# Substitutions in a minibinder against an ASCH domain-containing protein

The target is an ASCH domain-containing protein from Methanocella paludicola.

Target sequence: MLRAIGMVDESVEKMWKDYLKSAGVSSATYTAWQFGRTPEVADELAALVIEGRKRATTGLAFEYELEGEPLPKKGDLSIVLGGDGRARCIIRTTSVRIMPFGDVPEEFAWKEGEDDRSLRSWREVHERVFTLDCESIGRKFGPDMQVVCEEFEVVFQ

Starting binder: QARFRFSNASTRAMYRLAKQLKEEGYEFTSEIWRRFIREVDASGDDNLTEEELMEILLRIIEEDNR

Structure prediction before any mutation:
């Protein structure tokens, strides 16, 4: 057991400590994560978040179950990581709605802030990504599948 | 081309596991995170369990400590 070694990701720990000081909060929890799977996508999407363009994100509901990850909830604080694994900003979840993919409204696609921000583009990209996710477990993606629609705001950089 | 994006749940779960090890005293750095993401992506297996993810992460940490 490596009980005495406290080596940590300094950027994440530093940003969190700085945030707690700025907010006057002594007891809060956070998680951290990156958007996308490549360093380039992670950097691109983090930049969109920081500039205020990307204010939402979408995931398949069953993937939270598969990963043993709790569903997000309003008030959750997340440190957004760049492609280098370093902290880029802190976001607070402001809304979580679970609905069929086919019911996701144009207003949400705009808030997600990617590509041209249209519902058409949003559907094309997410159908492609979610189809691949479903195929990996032997399922077919369809518009009736539940998605987790998260909205958020930047609270610290 | 087909695997350009992890799910939101996946990278959250990966960090939760890393934070768990950090709290147990394991060394965790930005470079270990990059390796973890890269190895999971390269595996081509989008169905890795929490246990399999932990095995990968522990191996990376142990290699870094050599």
């Amino acid at each position: 057991m490596l009980r005495a070694i406290g080596m940590v990701d300094e950027s994440v720990e530093k940003m969190w400590k700085d945030y707690l000081k700025s907010a006057g909060v002594s007891s809060a929890t956070y998680t951290a994560w990156q958007f996308g799977r490549t360093p380039e996508v992670a950097d691109e999407l983090a930049a969109l978040v920081i500039e205020g363009r990307k204010r939402a994100t979408t995931g398949l509901a069953f993937e939270y179950e598969l990963e043993g990850e709790p569903l997000p909830k309003k008030g959750d604080l997340s440190i957004v990581l760049g492609g280098d694994g370093r902290a880029r900003c802190i976001i607070r979840t402001t809304s979580v709605r679970i609905m069929p993919f086919g019911d996701v409204p144009e207003e949400f696609a705009w808030k997600e802030g990617e590509d041209d921000r249209s519902l058409r583009s949003w559907r094309e990209v997410h159908e492609r990504v979610f189809t691949l996710d479903c195929e990996s477990i032997g399922r077919k993606f369809g518009p009736d599948m539940q998605v987790v629609c998260e909205e958020f705001e930047v609270v610290f950089q | 081309q087909a695997r350009f994006r992890f799910s939101n749940a996946s990278t959250r779960a990966m960090y939760r596991l890393a934070k768990q090890l950090k709290e147990e005293g394991y060394e965790f750095t930005s470079e270990i995170w990059r390796r973890f993401i890269r190895e999971v992506d390269a595996s081509g297996d989008d169905n890795l369990t929490e246990e399999e993810l932990m095995e990968i992460l522990l191996r990376i940490i142990e290699e870094d400590n050599r």

All structures and binding effects described here were predicted by computation, not measured.

## Phenylalanine 4 to arginine, arginine 5 to glutamate

Computed binding rose sharply, and this candidate replaced the starting binder as the reference. The binder's loop residue Phe4 had rested on target Val129. Arginine instead formed a salt bridge with target Glu44 and a backbone hydrogen bond with target Arg37. Position 5, previously almost free, now packed against the target's Gly36 and Leu45, despite nearby Glu114's like charge. Neither substitution was tested alone.

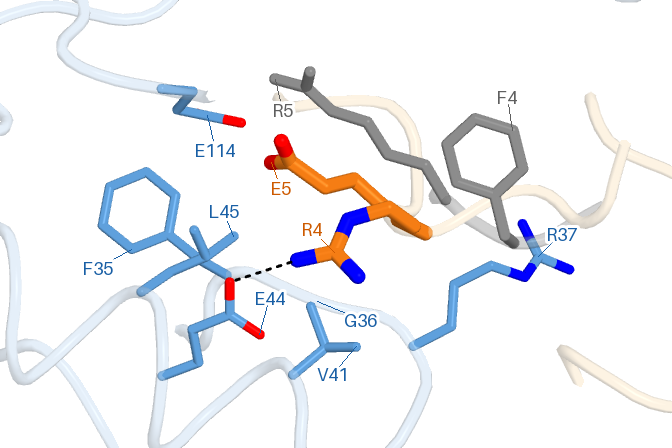
Phenylalanine 4 to arginine and arginine 5 to glutamate near target Arg37, Glu44 and Leu45, with old side chains gray, new ones orange and target residues blue. Throughout, dashed lines are the polar contacts of just the one model drawn; the discussion ignores those that don't recur across predictions.

## Arginine 12 to valine, arginine 16 to glutamine, isoleucine 37 to serine

Computed binding fell steeply, leaving no reliable pose. The two first-helix arginines had formed salt bridges with the target's Glu150 and Glu69, while second-helix Ile37 lay against target Gln34. Removing positive charge beside an acidic patch was a plausible cause. The reference stayed.

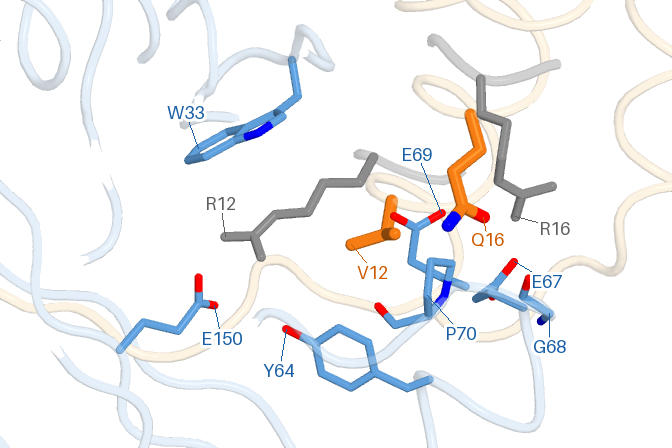
Arginine 12 to valine and arginine 16 to glutamine, overlaid on the reference pose near target Glu69 and Glu150.

## Serine 7 to threonine, tyrosine 15 to arginine, asparagine 65 to aspartate

This candidate was discarded after a large drop in computed binding, with no dependable placement. Binder Ser7 and Asn65 had made little or no contact, so suspicion fell on first-helix Tyr15, which had covered the target's Thr31 and Ala32.

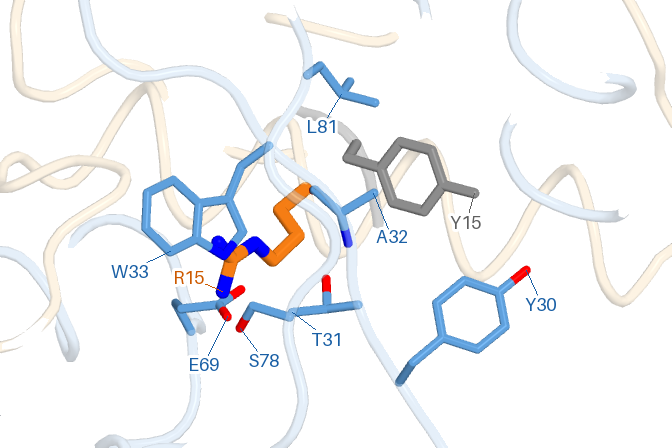
Tyrosine 15 to arginine, overlaid on the reference pose near target Thr31 and Ala32.

## Glutamate 5 to isoleucine, serine 7 to aspartate

Computed binding went far down, and the reference was retained. Binder Glu5 had touched the target's Gly36 and Leu45, and Ser7 had grazed its Glu63. Aspartate may have been repelled there, but no trustworthy pose emerged to check this.

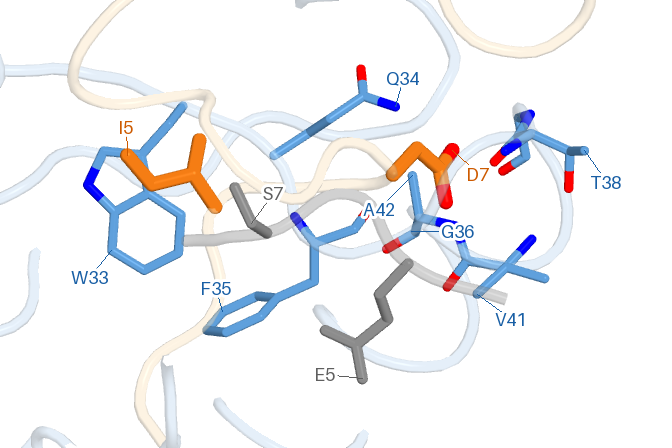
Glutamate 5 to isoleucine and serine 7 to aspartate, overlaid on the reference pose near target Gln34 and Gly36.

## Aspartate 41 to glutamate, arginine 66 to lysine

Computed binding held level, so neither substitution was kept. In the second helix, the longer acid still leaned on target Arg37 but traded its salt bridge for a backbone hydrogen bond. Binder position 66 remained outside the interface.

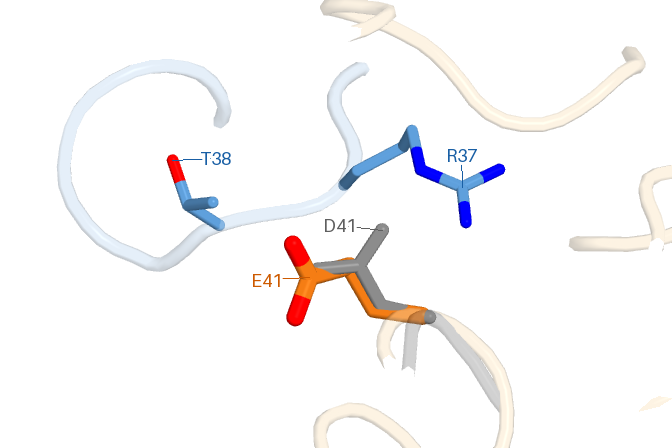
Aspartate 41 to glutamate beside target Arg37 and Thr38.

## Phenylalanine 28 to valine, aspartate 46 to proline, asparagine 47 to histidine

These loop substitutions raised computed binding and gave a new reference with a shifted pose. Proline gave up a salt bridge to target Arg37 but removed a negative charge beside target Asp133, which probably helped. Like asparagine, histidine hydrogen-bonded to target Ser136, and it also reached target Glu63. Valine only brushed target Val8, where phenylalanine had packed.

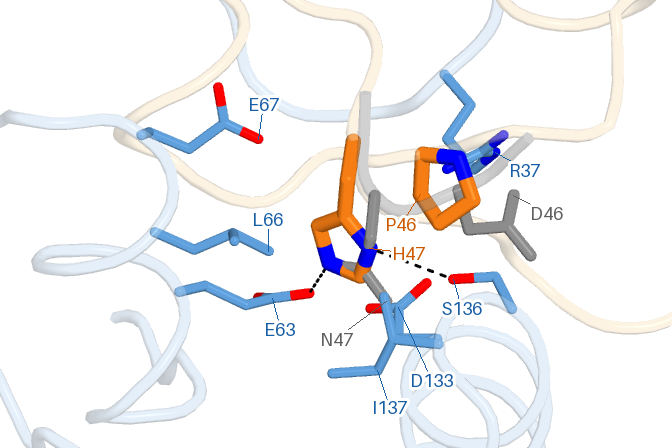
Aspartate 46 to proline and asparagine 47 to histidine near target Glu63, Asp133 and Ser136.

## Glutamate 5 to tryptophan, serine 7 to histidine, threonine 11 to histidine

Computed binding barely moved, and the reference stood. Tryptophan removed a like charge near the target's Glu112 and Glu114, and binder His7 hydrogen-bonded to target Tyr64. In the first helix, however, His11 lost threonine's packing on the target's Trp33 and Gln34. Gains and losses may have cancelled.

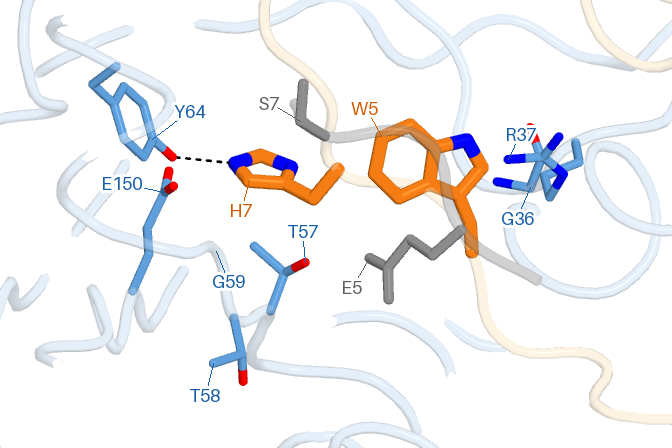
Glutamate 5 to tryptophan and serine 7 to histidine near target Gly36, Arg37 and Tyr64.

## Arginine 12 to proline, lysine 22 to glutamate, threonine 29 to isoleucine

Computed binding plunged, and the candidate, lacking a credible pose, was dropped. Binder Arg12 had lain across the target's Thr31 and Trp33, and proline probably disrupted its helix. Reversing the charge of binder Lys22 also removed the partner of target Asp9. Binder Thr29 had made little contact.

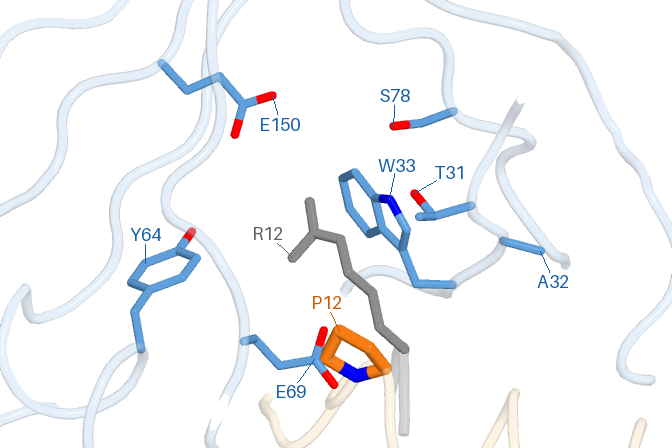
Arginine 12 to proline, overlaid on the reference pose near target Thr31 and Trp33.

## Phenylalanine 6 to methionine, asparagine 8 to lysine, serine 30 to proline

Computed binding went up, and all three substitutions entered the reference. First-helix Lys8 preserved packing on target Trp33 and added a salt bridge to target Glu150, plausibly suiting this mixed aromatic and acidic site. Methionine stayed against target Arg37. Proline, starting the second helix, lost serine's hydrogen bond but still packed on target Asp84.

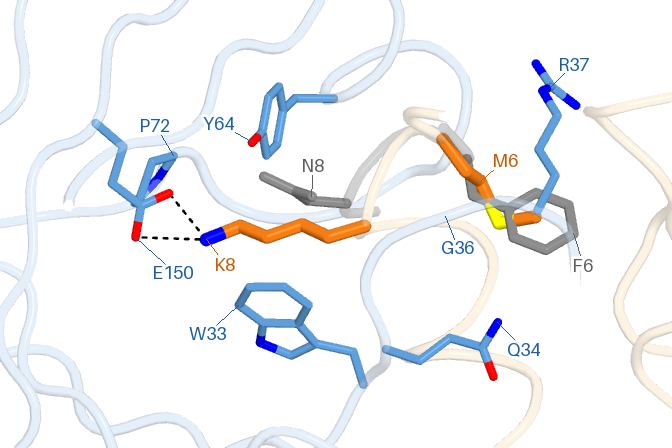
Phenylalanine 6 to methionine and asparagine 8 to lysine near target Trp33, Arg37 and Glu150.

## Methionine 6 to tyrosine, lysine 8 to valine, histidine 47 to isoleucine

The pose shifted and computed binding dropped heavily, so the reference remained. Tyrosine kept contact with target Arg37. Valine lost the salt bridge to target Glu150, though binder Arg12 took it over, and isoleucine lost the hydrogen bond to target Glu67. Added packing apparently could not replace these polar contacts.

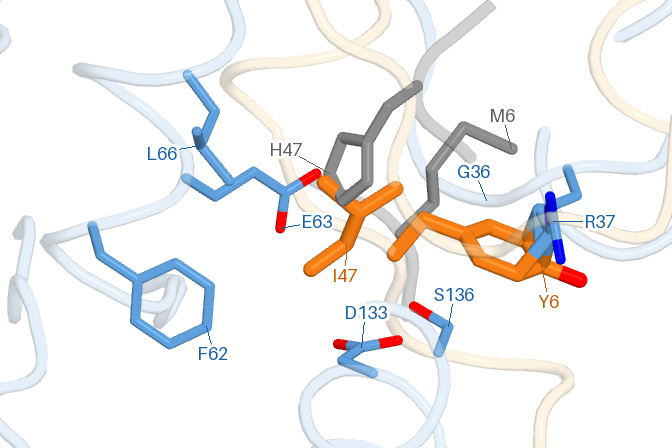
Methionine 6 to tyrosine and histidine 47 to isoleucine near target Arg37, Phe62 and Glu63.

## Serine 10 to leucine, arginine 12 to glutamine

This first-helix pair lowered computed binding and was set aside. Leucine gained contact with target Glu67, but offered an oily group to a charged one. Glutamine replaced the salt bridge to target Glu69 with hydrogen bonds. Either substitution could have contributed.

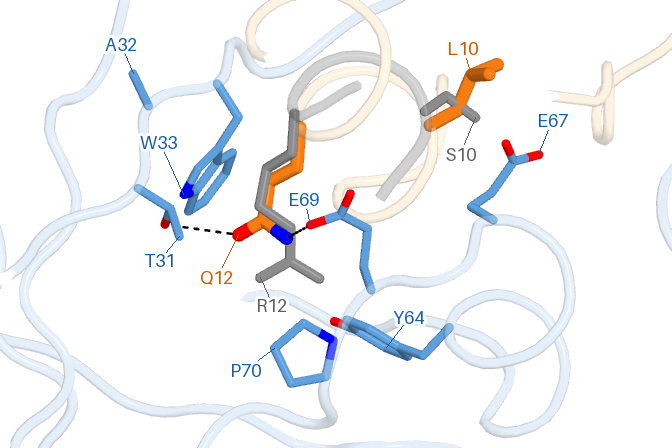
Serine 10 to leucine and arginine 12 to glutamine near target Thr31, Glu67 and Glu69.

## Alanine 2 to asparagine, arginine 4 to leucine, threonine 29 to leucine, histidine 47 to valine

Computed binding went down sharply, leaving the reference in place. Binder Leu4 lost the bonds to the target's Glu44 and Arg37, while Val47 could not hydrogen-bond to its Glu67. Binder positions 2 and 29 loosened from target Val125 and Met7, respectively. Hydrophobic groups again seemed poor replacements beside acids.

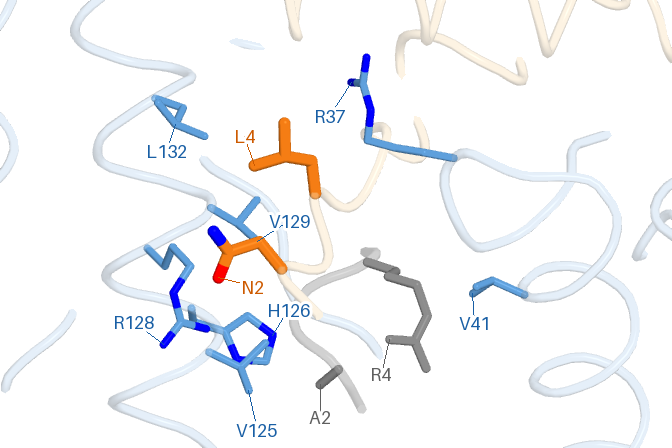
Alanine 2 to asparagine and arginine 4 to leucine near target Arg37, Val125 and Arg128.

## Valine 28 to isoleucine, isoleucine 37 to glutamine

Computed binding declined, and the candidate was not adopted. Binder position 28 lost a backbone hydrogen bond with target Val8. Glutamine hydrogen-bonded to the target's Gln34 and Gly83 but left its Thr38, suggesting that nonpolar packing served this site better.

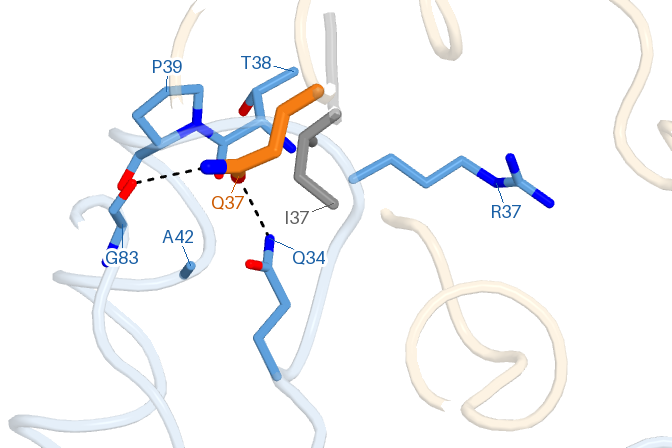
Isoleucine 37 to glutamine near target Gln34, Thr38 and Gly83.

## Arginine 3 to histidine, alanine 9 to serine

Computed binding was essentially unchanged, as was the reference. Binder position 3 moved from target Val125 to Val129. First-helix Ser9 added a hydrogen bond to target Glu67 without evident benefit.

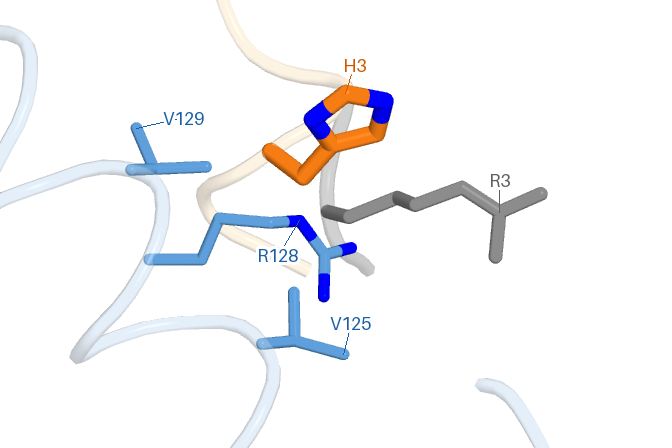
Arginine 3 to histidine near target Val125 and Val129.

## Alanine 2 to proline, arginine 3 to leucine, arginine 12 to lysine, tryptophan 33 to tyrosine

Computed binding climbed, making this candidate the reference. Proline lost contact with target Val125, while leucine settled against the target's Arg128 and Leu132, perhaps a better nonpolar match. Lysine preserved the salt bridge to target Glu69. Second-helix Tyr33 stayed on the target's Val8, Asp84 and Gly85 but lost tryptophan's contacts with Gln34 and Leu81. No substitution could be credited individually.

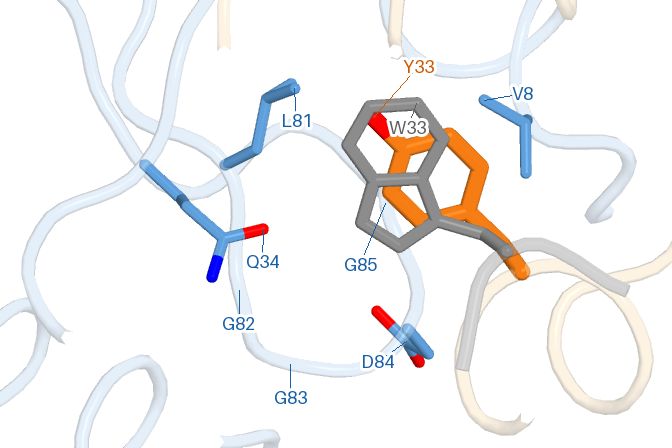
Tryptophan 33 to tyrosine near target Val8, Gln34 and Asp84.

## Alanine 9 to leucine, lysine 12 to glutamine, isoleucine 37 to leucine

With computed binding about level, the reference was kept. Glutamine lost contact with the target's Trp33 and Glu69, but binder Leu9 spread onto its Glu63 and Tyr64, possibly compensating. Binder Leu37 retained most of isoleucine's packing.

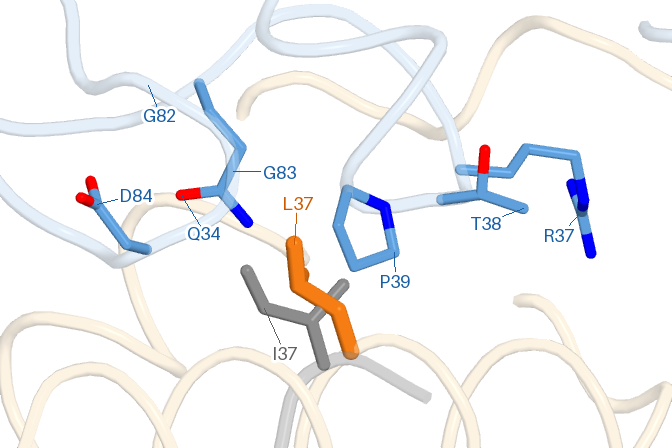
Isoleucine 37 to leucine near target Gln34, Pro39 and Gly83.

## Glutamate 5 to tyrosine, arginine 34 to alanine

Computed binding stayed about the same, and neither substitution was carried forward. Tyrosine added hydrogen bonds to the target's Arg37 and Glu114. Second-helix Ala34 still touched target Pro39, suggesting that arginine's length was dispensable.

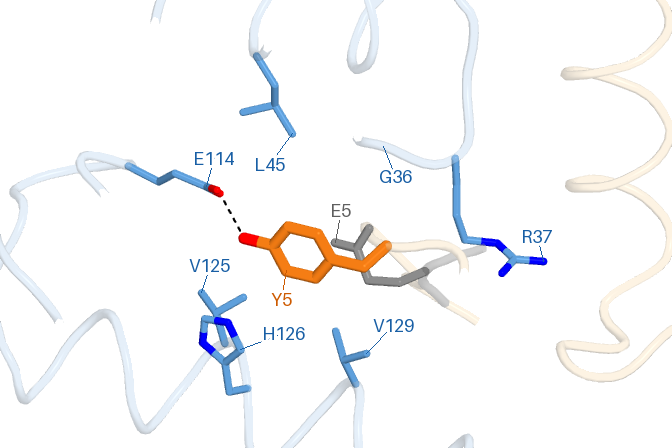
Glutamate 5 to tyrosine near target Arg37, Glu114 and Val129.

## Leucine 3 to phenylalanine, methionine 6 to tyrosine, serine 10 to glutamine, isoleucine 37 to asparagine

Computed binding fell a long way, without a convincing pose, and the reference held. Larger rings replaced the side chains on the target's Leu132 and Arg37, while binder Ser10 had scarcely made contact. Asparagine replaced the nonpolar group against the target's Gln34, Thr38 and Pro39. Crowding or lost packing could have been responsible.

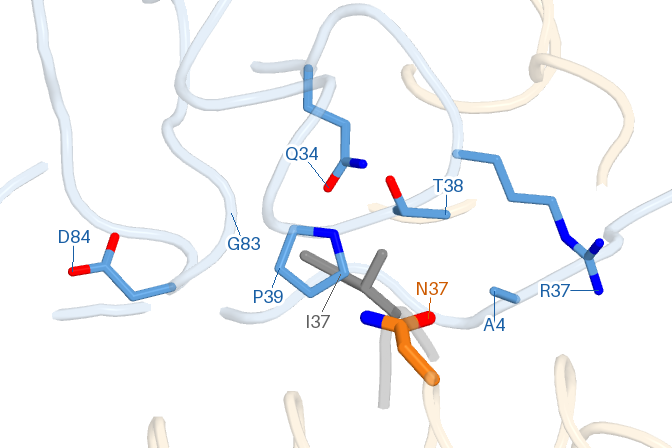
Isoleucine 37 to asparagine, overlaid on the reference pose near target Gln34 and Pro39.

## The final design

The best design was the reference that introduced Pro2, Leu3, Lys12 and Tyr33. Its computed binding was far above the starting binder's, with a confidently predicted interface.

Final binder: QPLREMSKASTKAMYRLAKQLKEEGYEVTPEIYRRFIREVDASGDPHLTEEELMEILLRIIEEDNR

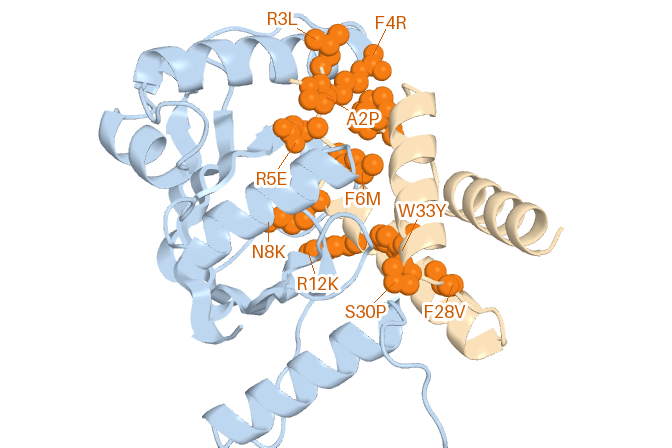
The final complex, with the target pale blue, the binder pale orange and side chains differing from the start as orange spheres.

## What the predictions favored

The predictions favored long, positive side chains at binder positions 8 and 12, lying on target Trp33 and reaching its Glu150 and Glu69. They favored histidine at binder position 47, beside the target's Glu63 and Glu67. Arginine at position 4 arrived with a large predicted gain, although its salt bridge did not persist.

Packing came from aromatic residues at binder positions 15 and 33, around target Val8, and from leucine at 3 and methionine at 6. Position 37 suited isoleucine or leucine against the target's Gln34 and Pro39, whereas every polar replacement accompanied lower computed binding. Prolines fitted at binder positions 30 and 46, and position 5 tolerated glutamate or aromatic rings.

The predictions argued against valine or proline at binder position 12, aliphatic residues at 4, 8 or 47, tyrosine at 6, arginine at 15, and new acids facing acidic target patches. Because substitutions always came in groups, these preferences remained inferences.